Client: My target is a MerR family transcriptional regulator from Micrococcales, possibly just one domain of it: MEPTDDREGTMHIGAVAERTALSLRTLRHYDEIGLVSPSERSSGGFRLYTEADVERILLIRRMKPLDYSLQQMRELLEVTDAISGPGSSDAARDRLREFAQEAAERREALERKVAMADEFLARLRELTGPDGG

The starting minibinder, our first template, has 77 residues: SIERIRRIIRILKRIYYDLKRRIERVIRRIEAQRAAGASGAEIKRSQEEGDEYSLAKYRAYKAAQEAEALLRELLAQ

Here is the predicted structure of the unmutated complex.
Amino acid sequence: MEPTDDREGTMHIGAVAERTALSLRTLRHYDEIGLVSPSERSSGGFRLYTEADVERILLIRRMKPLDYSLQQMRELLEVTDAISGPGSSDAARDRLREFAQEAAERREALERKVAMADEFLARLRELTGPDGG
Amino acid sequence: SIERIRRIIRILKRIYYDLKRRIERVIRRIEAQRAAGASGAEIKRSQEEGDEYSLAKYRAYKAAQEAEALLRELLAQ
Repeated sequence: MEPTDDREGTMHIGAVAERTALSLRTLRHYDEIGLVSPSERSSGGFRLYTEADVERILLIRRMKPLDYSLQQMRELLEVTDAISGPGSSDAARDRLREFAQEAAERREALERKVAMADEFLARLRELTGPDGG
Repeated sequence: SIERIRRIIRILKRIYYDLKRRIERVIRRIEAQRAAGASGAEIKRSQEEGDEYSLAKYRAYKAAQEAEALLRELLAQ
């Protein structure tokens, strides 16, 4: 068997789906709405993703559990692009720092929800009891 | 056992090459569809079929590489 899917430095959506643990439908949806598009297309029109594209997908995947909107996801990707570019990277770094601060707050809120769920589960165990078994 | 691992590798390779051929057929179908002026929706459905084969082919490839690595370790003992 040979690695045969590739233009140099790209991979087909199948490899991306396996690596990101996202469905083909989700990945196609991200492309269709312009959130993360493959950098290239094969002669047959198949999506060809770079490692940088995968990194962008993984970044977005991490934002979903924190209840970020699509618009906020787009903004973060724009900020990370601006940090990589020449020019006014101080503003992009400040904006990234703001994202990091908010993410920490959202993580704390999520931890509070876990604690509430744990209390609920403890209550259910009490109601079922060892003797209810 | 070593023989069970060898059988698994043979099966995974068969699956890989079958999916490779299916992808090649989808590519030719898309080329024919474009030459015939097929709708964008028709071509998109063909591309989505190819995507499913690509995912399955990549999974077979990964599993075969893992099984071959395990086989090499066992034979070196």

Where does it sit?

Consultant: Its first helix lies against the target's Met1 and Phe46. Its second runs past the target's Gly14, Ala15 and Leu24, with salt bridges to Asp5, Glu18, Arg28 and Glu32. All the structures and binding outcomes here are computed, and none is measured.

Client: What happens with Tyr16 to Trp and Gln47 to Ile?

Consultant: A large predicted loss, with no reliable pose. In the template, Tyr16 rests on the target's Met1 and hydrogen-bonds to its Glu2 backbone, while Gln47 bonds to the backbone of target Gly44 and Gly45. Tryptophan lacks the hydroxyl and isoleucine has no polar group, so either swap could be responsible.

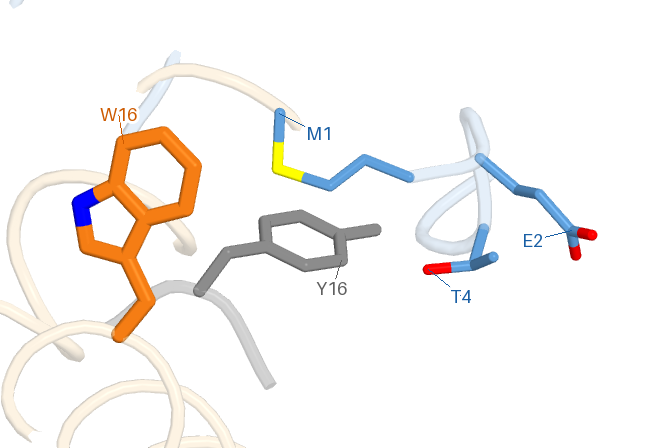
Tyr16 to Trp, overlaid on the template's pose near target Met1, Glu2 and Thr4, with the old side chain gray, the new one orange and target residues blue. The close-ups each come from a single predicted structure, whose polar contacts are dashed; the discussion ignores those that don't recur across predictions.

Client: And Arg34 to Pro with Leu55 to Phe?

Consultant: The modelled interface deteriorates sharply, and the binder's placement becomes uncertain. The template's Arg34 hydrogen-bonds to the target's Ser43 backbone, and its Leu55 fits against target Gly14 and Leu24. Proline may disrupt the first helix, and phenylalanine may be too bulky for its spot.

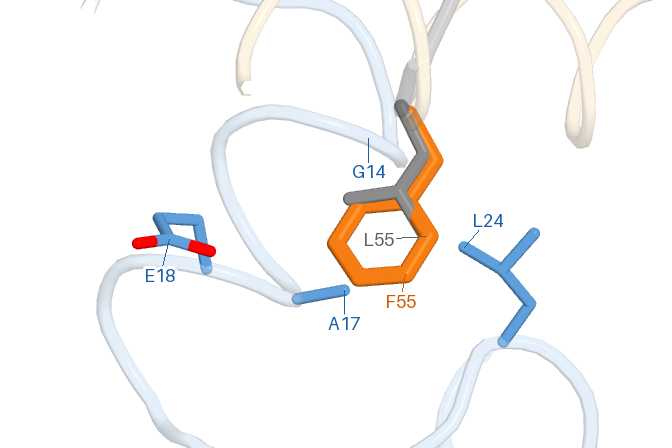
Leu55 to Phe, with target Gly14, Ala17, Glu18 and Leu24.

Client: How about Gln47 to Asn and Lys57 to Gln?

Consultant: That mutant is predicted to bind better and becomes the template. Surprisingly, both positions give up contacts. Asn47 only grazes target Gly45, Phe46 and Arg47, while Gln57 loses lysine's bonds to target Thr4 and Asp5. The binder's Tyr17, Arg34 and Lys44 also lose polar links. However, Asp51 gains a salt bridge to target Arg47, Ser54 meets target His12, and Tyr58 reaches target Arg19. The second helix may simply settle better.

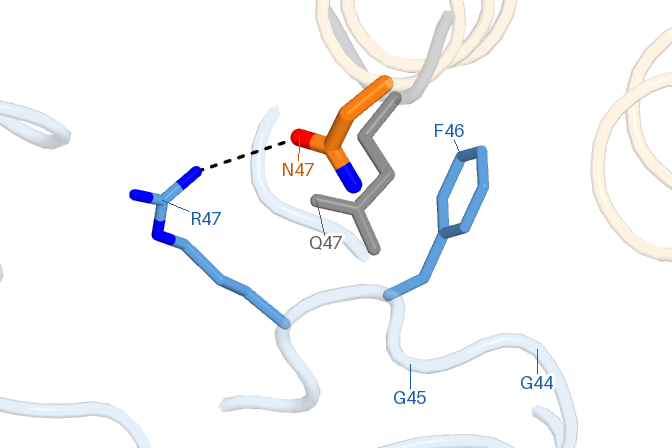
Gln47 to Asn, with target Gly44, Gly45, Phe46 and Arg47.

Client: What of Glu31 to Asp and Tyr58 to Glu?

Consultant: The prediction is essentially unchanged, so the template stays. Glu31 only brushes the target's Ser43 and Gly44, whereas the shorter Asp31 hydrogen-bonds to both and to Ser42. Glu58 keeps tyrosine's contacts with target Ala15 and Glu18, trading Arg19 for Gly14. The swaps may both be neutral, or they may cancel.

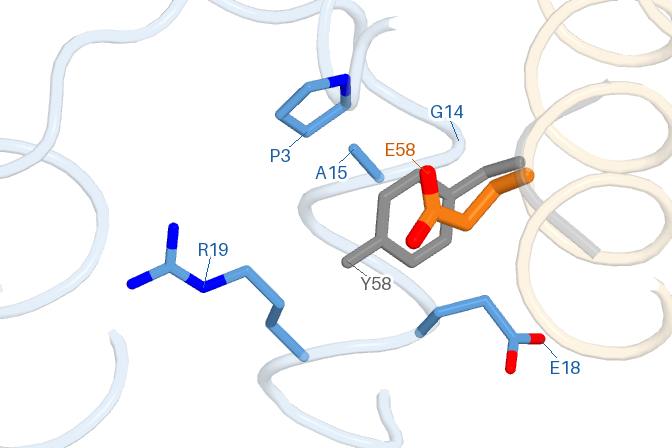
Tyr58 to Glu, with target Gly14, Ala15, Glu18 and Arg19.

Client: Arg34 to Tyr together with Gly50 to Tyr?

Consultant: This is predicted to bind far worse, with no dependable arrangement. In the template, Arg34 skims target Gly44, and Gly50 sits just off target Phe46. A large ring in place of glycine could push the partners apart, though the swap at 34 may also contribute.

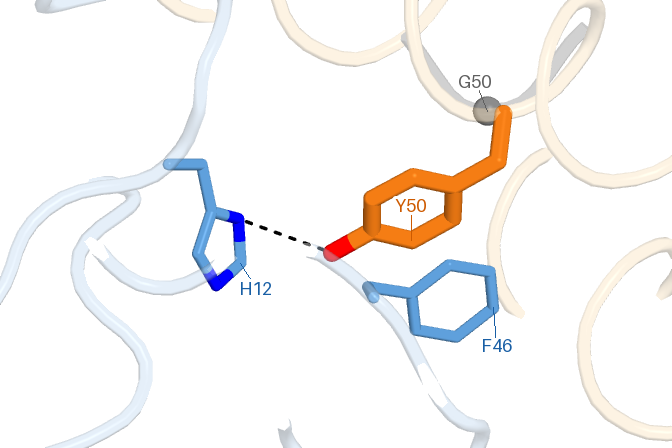
Gly50 to Tyr, with target His12 and Phe46.

Client: What do Gln57 to Val and Ala64 to Leu do?

Consultant: They bring a predicted loss. Val57 lightly touches target Pro3, where glutamine has no lasting partner, and Leu64 loses alanine's faint contact with target Met1. The binder's Lys44 and Glu48 regain salt bridges to target Glu32 and Arg28, but Ser54 leaves target His12 and Tyr58 leaves target Arg19. Extra salt bridges apparently do not guarantee a better fit.

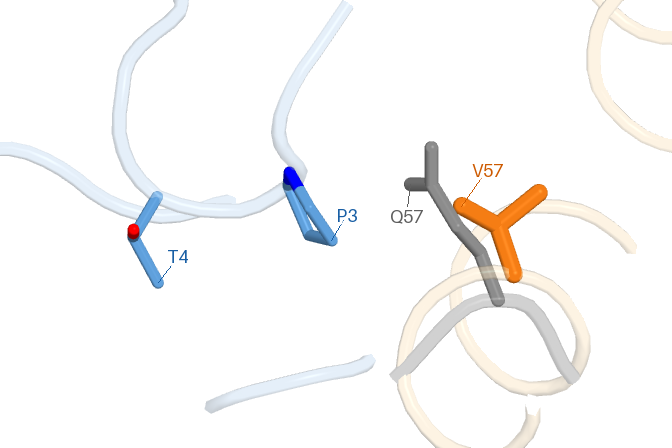
Gln57 to Val, with target Pro3 and Thr4.

Client: Suppose we take Tyr16 to Glu and Tyr61 to Pro.

Consultant: The predicted loss is severe, and no convincing complex emerges. Both template tyrosines lie against the target's Met1, with Tyr16 also bonding to its Glu2 backbone and Tyr61 covering its Pro3. The mutant removes both rings from this greasy patch, and proline probably strains the second helix too.

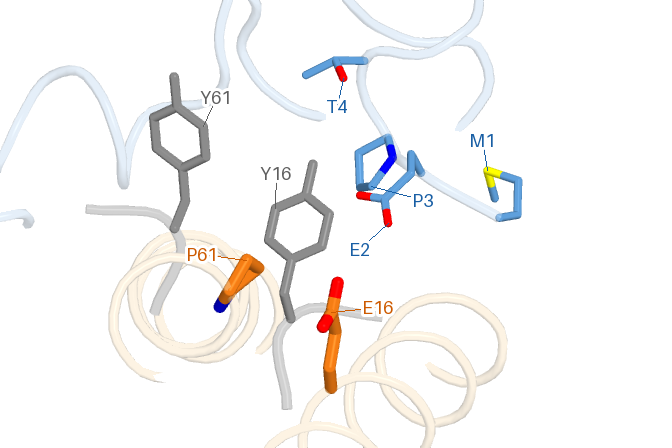
Tyr16 to Glu and Tyr61 to Pro, with target Met1, Glu2, Pro3 and Thr4.

Client: And Gln57 to Asn with Gln65 to Lys?

Consultant: The modelled interface improves, and both swaps enter the template. Neither glutamine holds a steady contact, but Asn57 brushes target Thr4 and Lys65 leans on target Met1. The binder's Tyr17 recovers its hydrogen bond to that methionine's backbone, Ala64 nestles against it, and Tyr58 reaches target Thr4, although Leu55 leaves target Leu24. A snugger hold on the target's N-terminus is a plausible explanation.

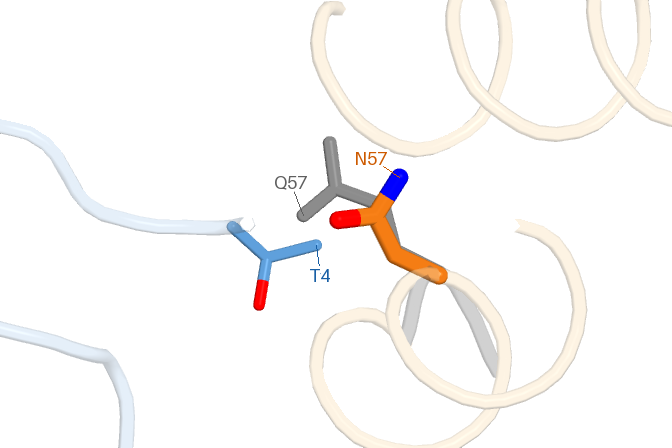
Gln57 to Asn, with target Thr4.

Client: What about Glu31 to Pro and Asp51 to Ser?

Consultant: The mutant is predicted to bind much worse and finds no trustworthy pose. In the current template, Glu31 hydrogen-bonds to target Ser43, while Asp51 touches target Ile13 and Leu24 and pairs with Arg28 and Arg47. Serine cannot balance those arginines' charge, but a proline within the first helix could be just as damaging.

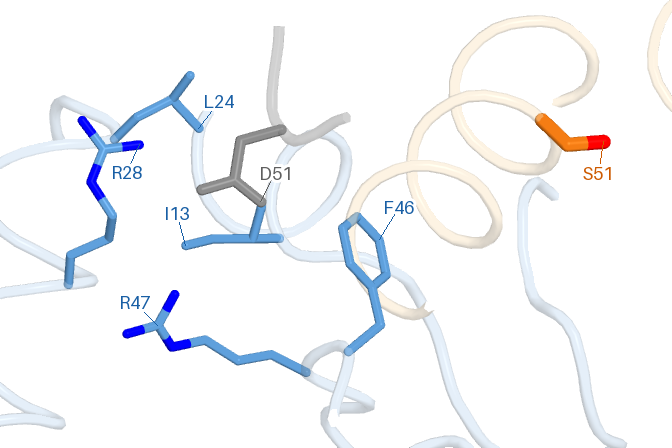
Asp51 to Ser, overlaid on the template's pose near target Ile13, Leu24, Arg28 and Arg47.

Client: How do Glu48 to Asp and Glu52 to Ile fare?

Consultant: They give a large predicted loss, leaving the binding mode unresolved. The template's Glu48 lies along target Arg28, and its Glu52 along target Leu24. Aspartate keeps the charge but offers less carbon for packing, while isoleucine branches near the backbone and may fit awkwardly. Their effects cannot be separated.

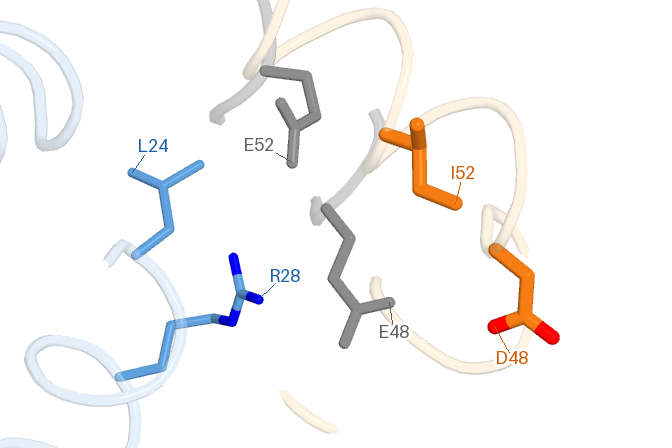
Glu52 to Ile and Glu48 to Asp, overlaid on the template's pose near target Leu24 and Arg28.

Client: Leu55 to Phe, this time with Tyr58 to Lys?

Consultant: The modelled interface deteriorates badly, with no credible placement. The template's Leu55 sits against target Gly14, and its Tyr58 spans target Thr4, Ala15, Glu18 and Arg19. Both mutants carrying Phe55 fare poorly, which suggests crowding against the glycine, though neither tests that swap alone.

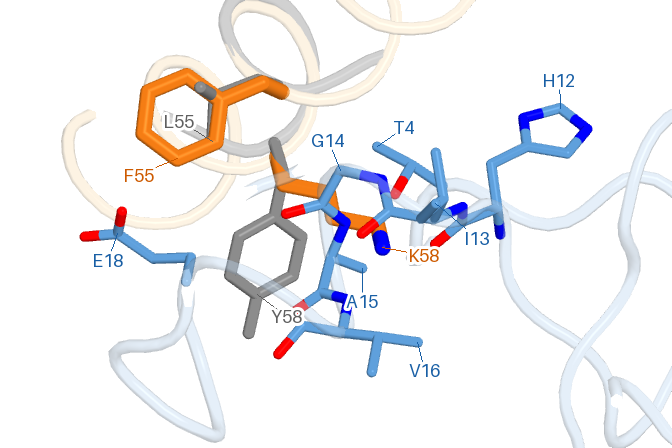
Tyr58 to Lys and Leu55 to Phe, overlaid on the template's pose near target Thr4, Gly14, Ala15 and Glu18.

Client: What comes of Ile27 to Leu and Glu48 to Gln?

Consultant: The pair is predicted to bind worse. Leu27 keeps isoleucine's contact with target Phe46 and adds Gly44, and the binder's Ile23, Val26 and Ile30 also close on that ring. But Gln48 hardly reaches target Arg28, Asn47 loses a hydrogen bond to target Arg47, and Arg34 leaves target Gly44. The first helix may be gaining at the second's expense.

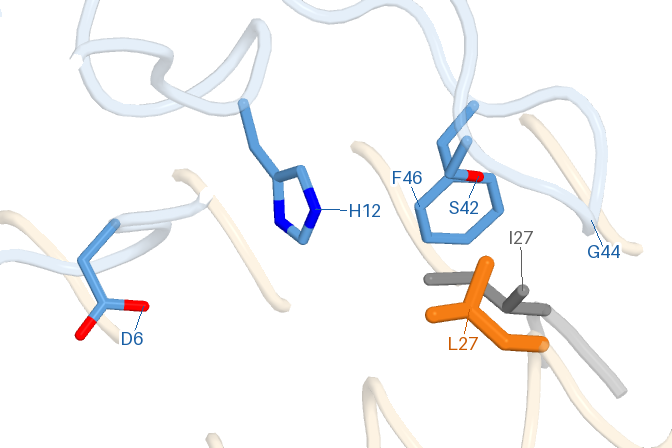
Ile27 to Leu, with target His12, Gly44 and Phe46.

Client: And Tyr17 to Phe with Glu31 to Ser?

Consultant: Predicted binding holds about level, so neither is kept. Phe17 still rests on target Met1 without tyrosine's backbone hydrogen bond, suggesting the hydroxyl is dispensable. Ser31 bonds to the target's Gly44 backbone instead of Ser43. Elsewhere, the binder gains packing on target Leu24 and Arg28 but loses contacts at Met1, Thr4 and Arg47.

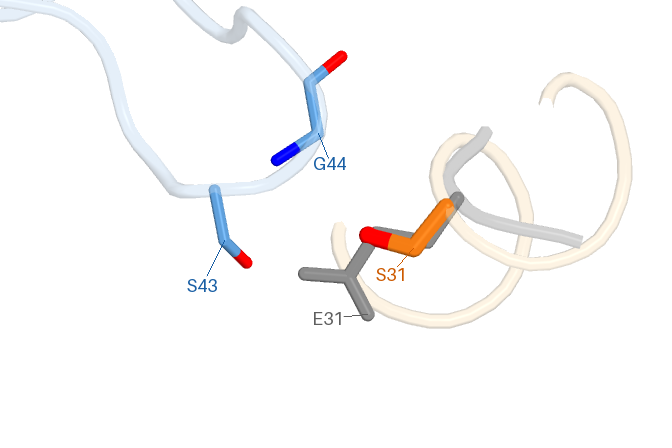
Glu31 to Ser, with target Ser43 and Gly44.

Client: What about Ile23 to Arg and Gly50 to Ala?

Consultant: A large predicted loss, despite new contacts. Ile23 only skims target His12 and Phe46, whereas Arg23 presses on the histidine and forms a salt bridge with target Asp5. Ala50 meets target Phe46 more fully than glycine does. Meanwhile, the binder's Asn47 loses that ring, and Ile30 and Arg34 lose target Gly44. Perhaps the added bulk displaces this target hairpin.

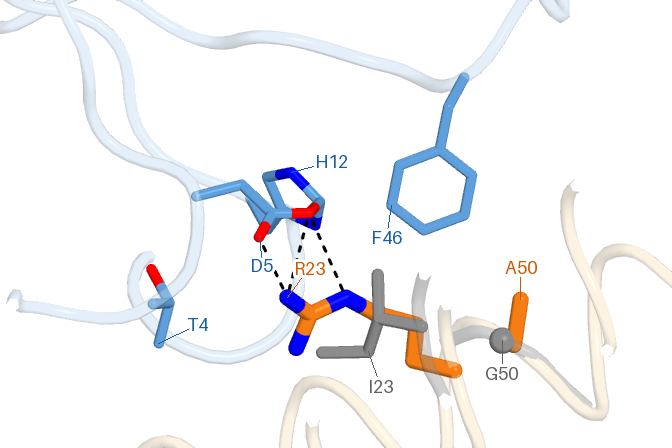
Ile23 to Arg and Gly50 to Ala, with target Asp5, His12 and Phe46.

Client: Ile30 to Thr and Glu48 to Ile?

Consultant: Those yield a predicted gain and join the template. The partners stay the same: target Gly44 for Thr30, and target Arg28 for Ile48, so position 48 can do without an acid. The binder's Ile23 now settles on target Phe46, Lys44 pairs with target Glu32, and Asn47 switches its hydrogen bond from target Arg47 to the Gly44 backbone. Tyr17 loses its hydrogen bond and Arg34 its packing. Threonine may suit the hairpin's polar backbone, and isoleucine the arginine's carbon chain, but neither earns the credit alone.

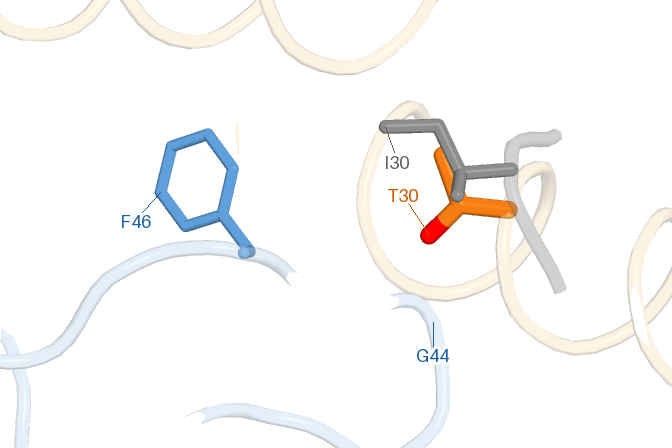
Ile30 to Thr, with target Gly44 and Phe46.

Client: How about Tyr17 to Trp and Tyr61 to Arg?

Consultant: The modelled interface deteriorates greatly, and no pose is well supported. Both template tyrosines flank target Met1, with Tyr61 also touching target Pro3. Tryptophan may be too large where phenylalanine seems tolerated, and arginine replaces a flat ring with a flexible, charged chain.

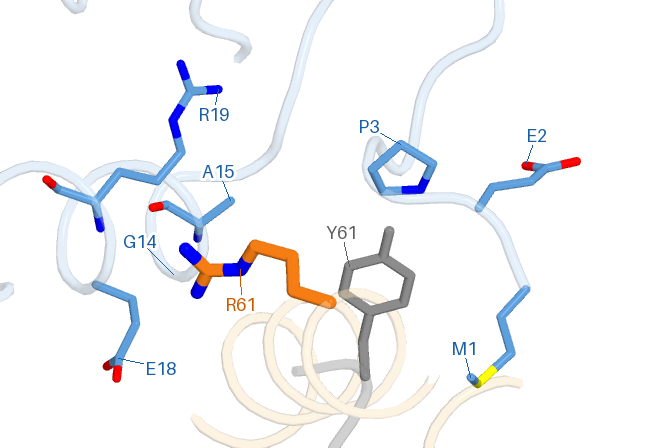
Tyr61 to Arg, overlaid on the template's pose near target Met1, Glu2, Pro3 and Glu18.

Client: Which design comes out best overall?

Consultant: The one carrying Thr30, Asn47, Ile48, Asn57 and Lys65. It is predicted to bind far better than the start, with a confidently modelled interface: SIERIRRIIRILKRIYYDLKRRIERVIRRTEAQRAAGASGAEIKRSNIEGDEYSLANYRAYKAAKEAEALLRELLAQ

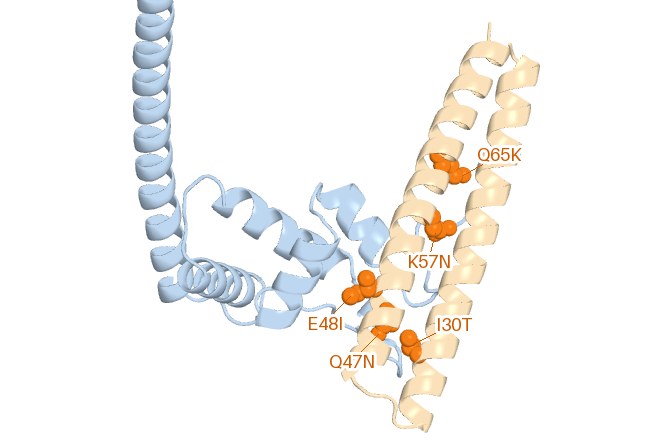
The final complex, with the target pale blue, the binder pale orange and side chains that differ from the start as orange spheres.

Client: So what does this target want from a binder?

Consultant: The predictions favor aromatic rings at binder positions 16, 17 and 61 around the target's Met1. At the target's hairpin, they favor Ile23 and Ile27 against Phe46, Thr30 and Asn47 beside Gly44, and room left by Gly50. Binder position 31 accepts glutamate, aspartate or serine.

Along the second helix, they favor Asp51 between target Arg28 and Arg47, with Ile48 against Arg28 and Glu52 against Leu24. The binder's Ser54 and Leu55 fit by target Gly14, and Tyr58 covers target Ala15, Glu18 and Arg19, though it may be replaceable. Basic side chains meet the target's acids: Arg59 and Lys62 at Glu18, and Lys44 at Glu32.

They disfavor helix prolines, added bulk at binder positions 50 and 55, and removing the rings around target Met1. Because every swap comes paired, these preferences remain inferences, and a new hydrogen bond or salt bridge is not enough to promise a predicted gain.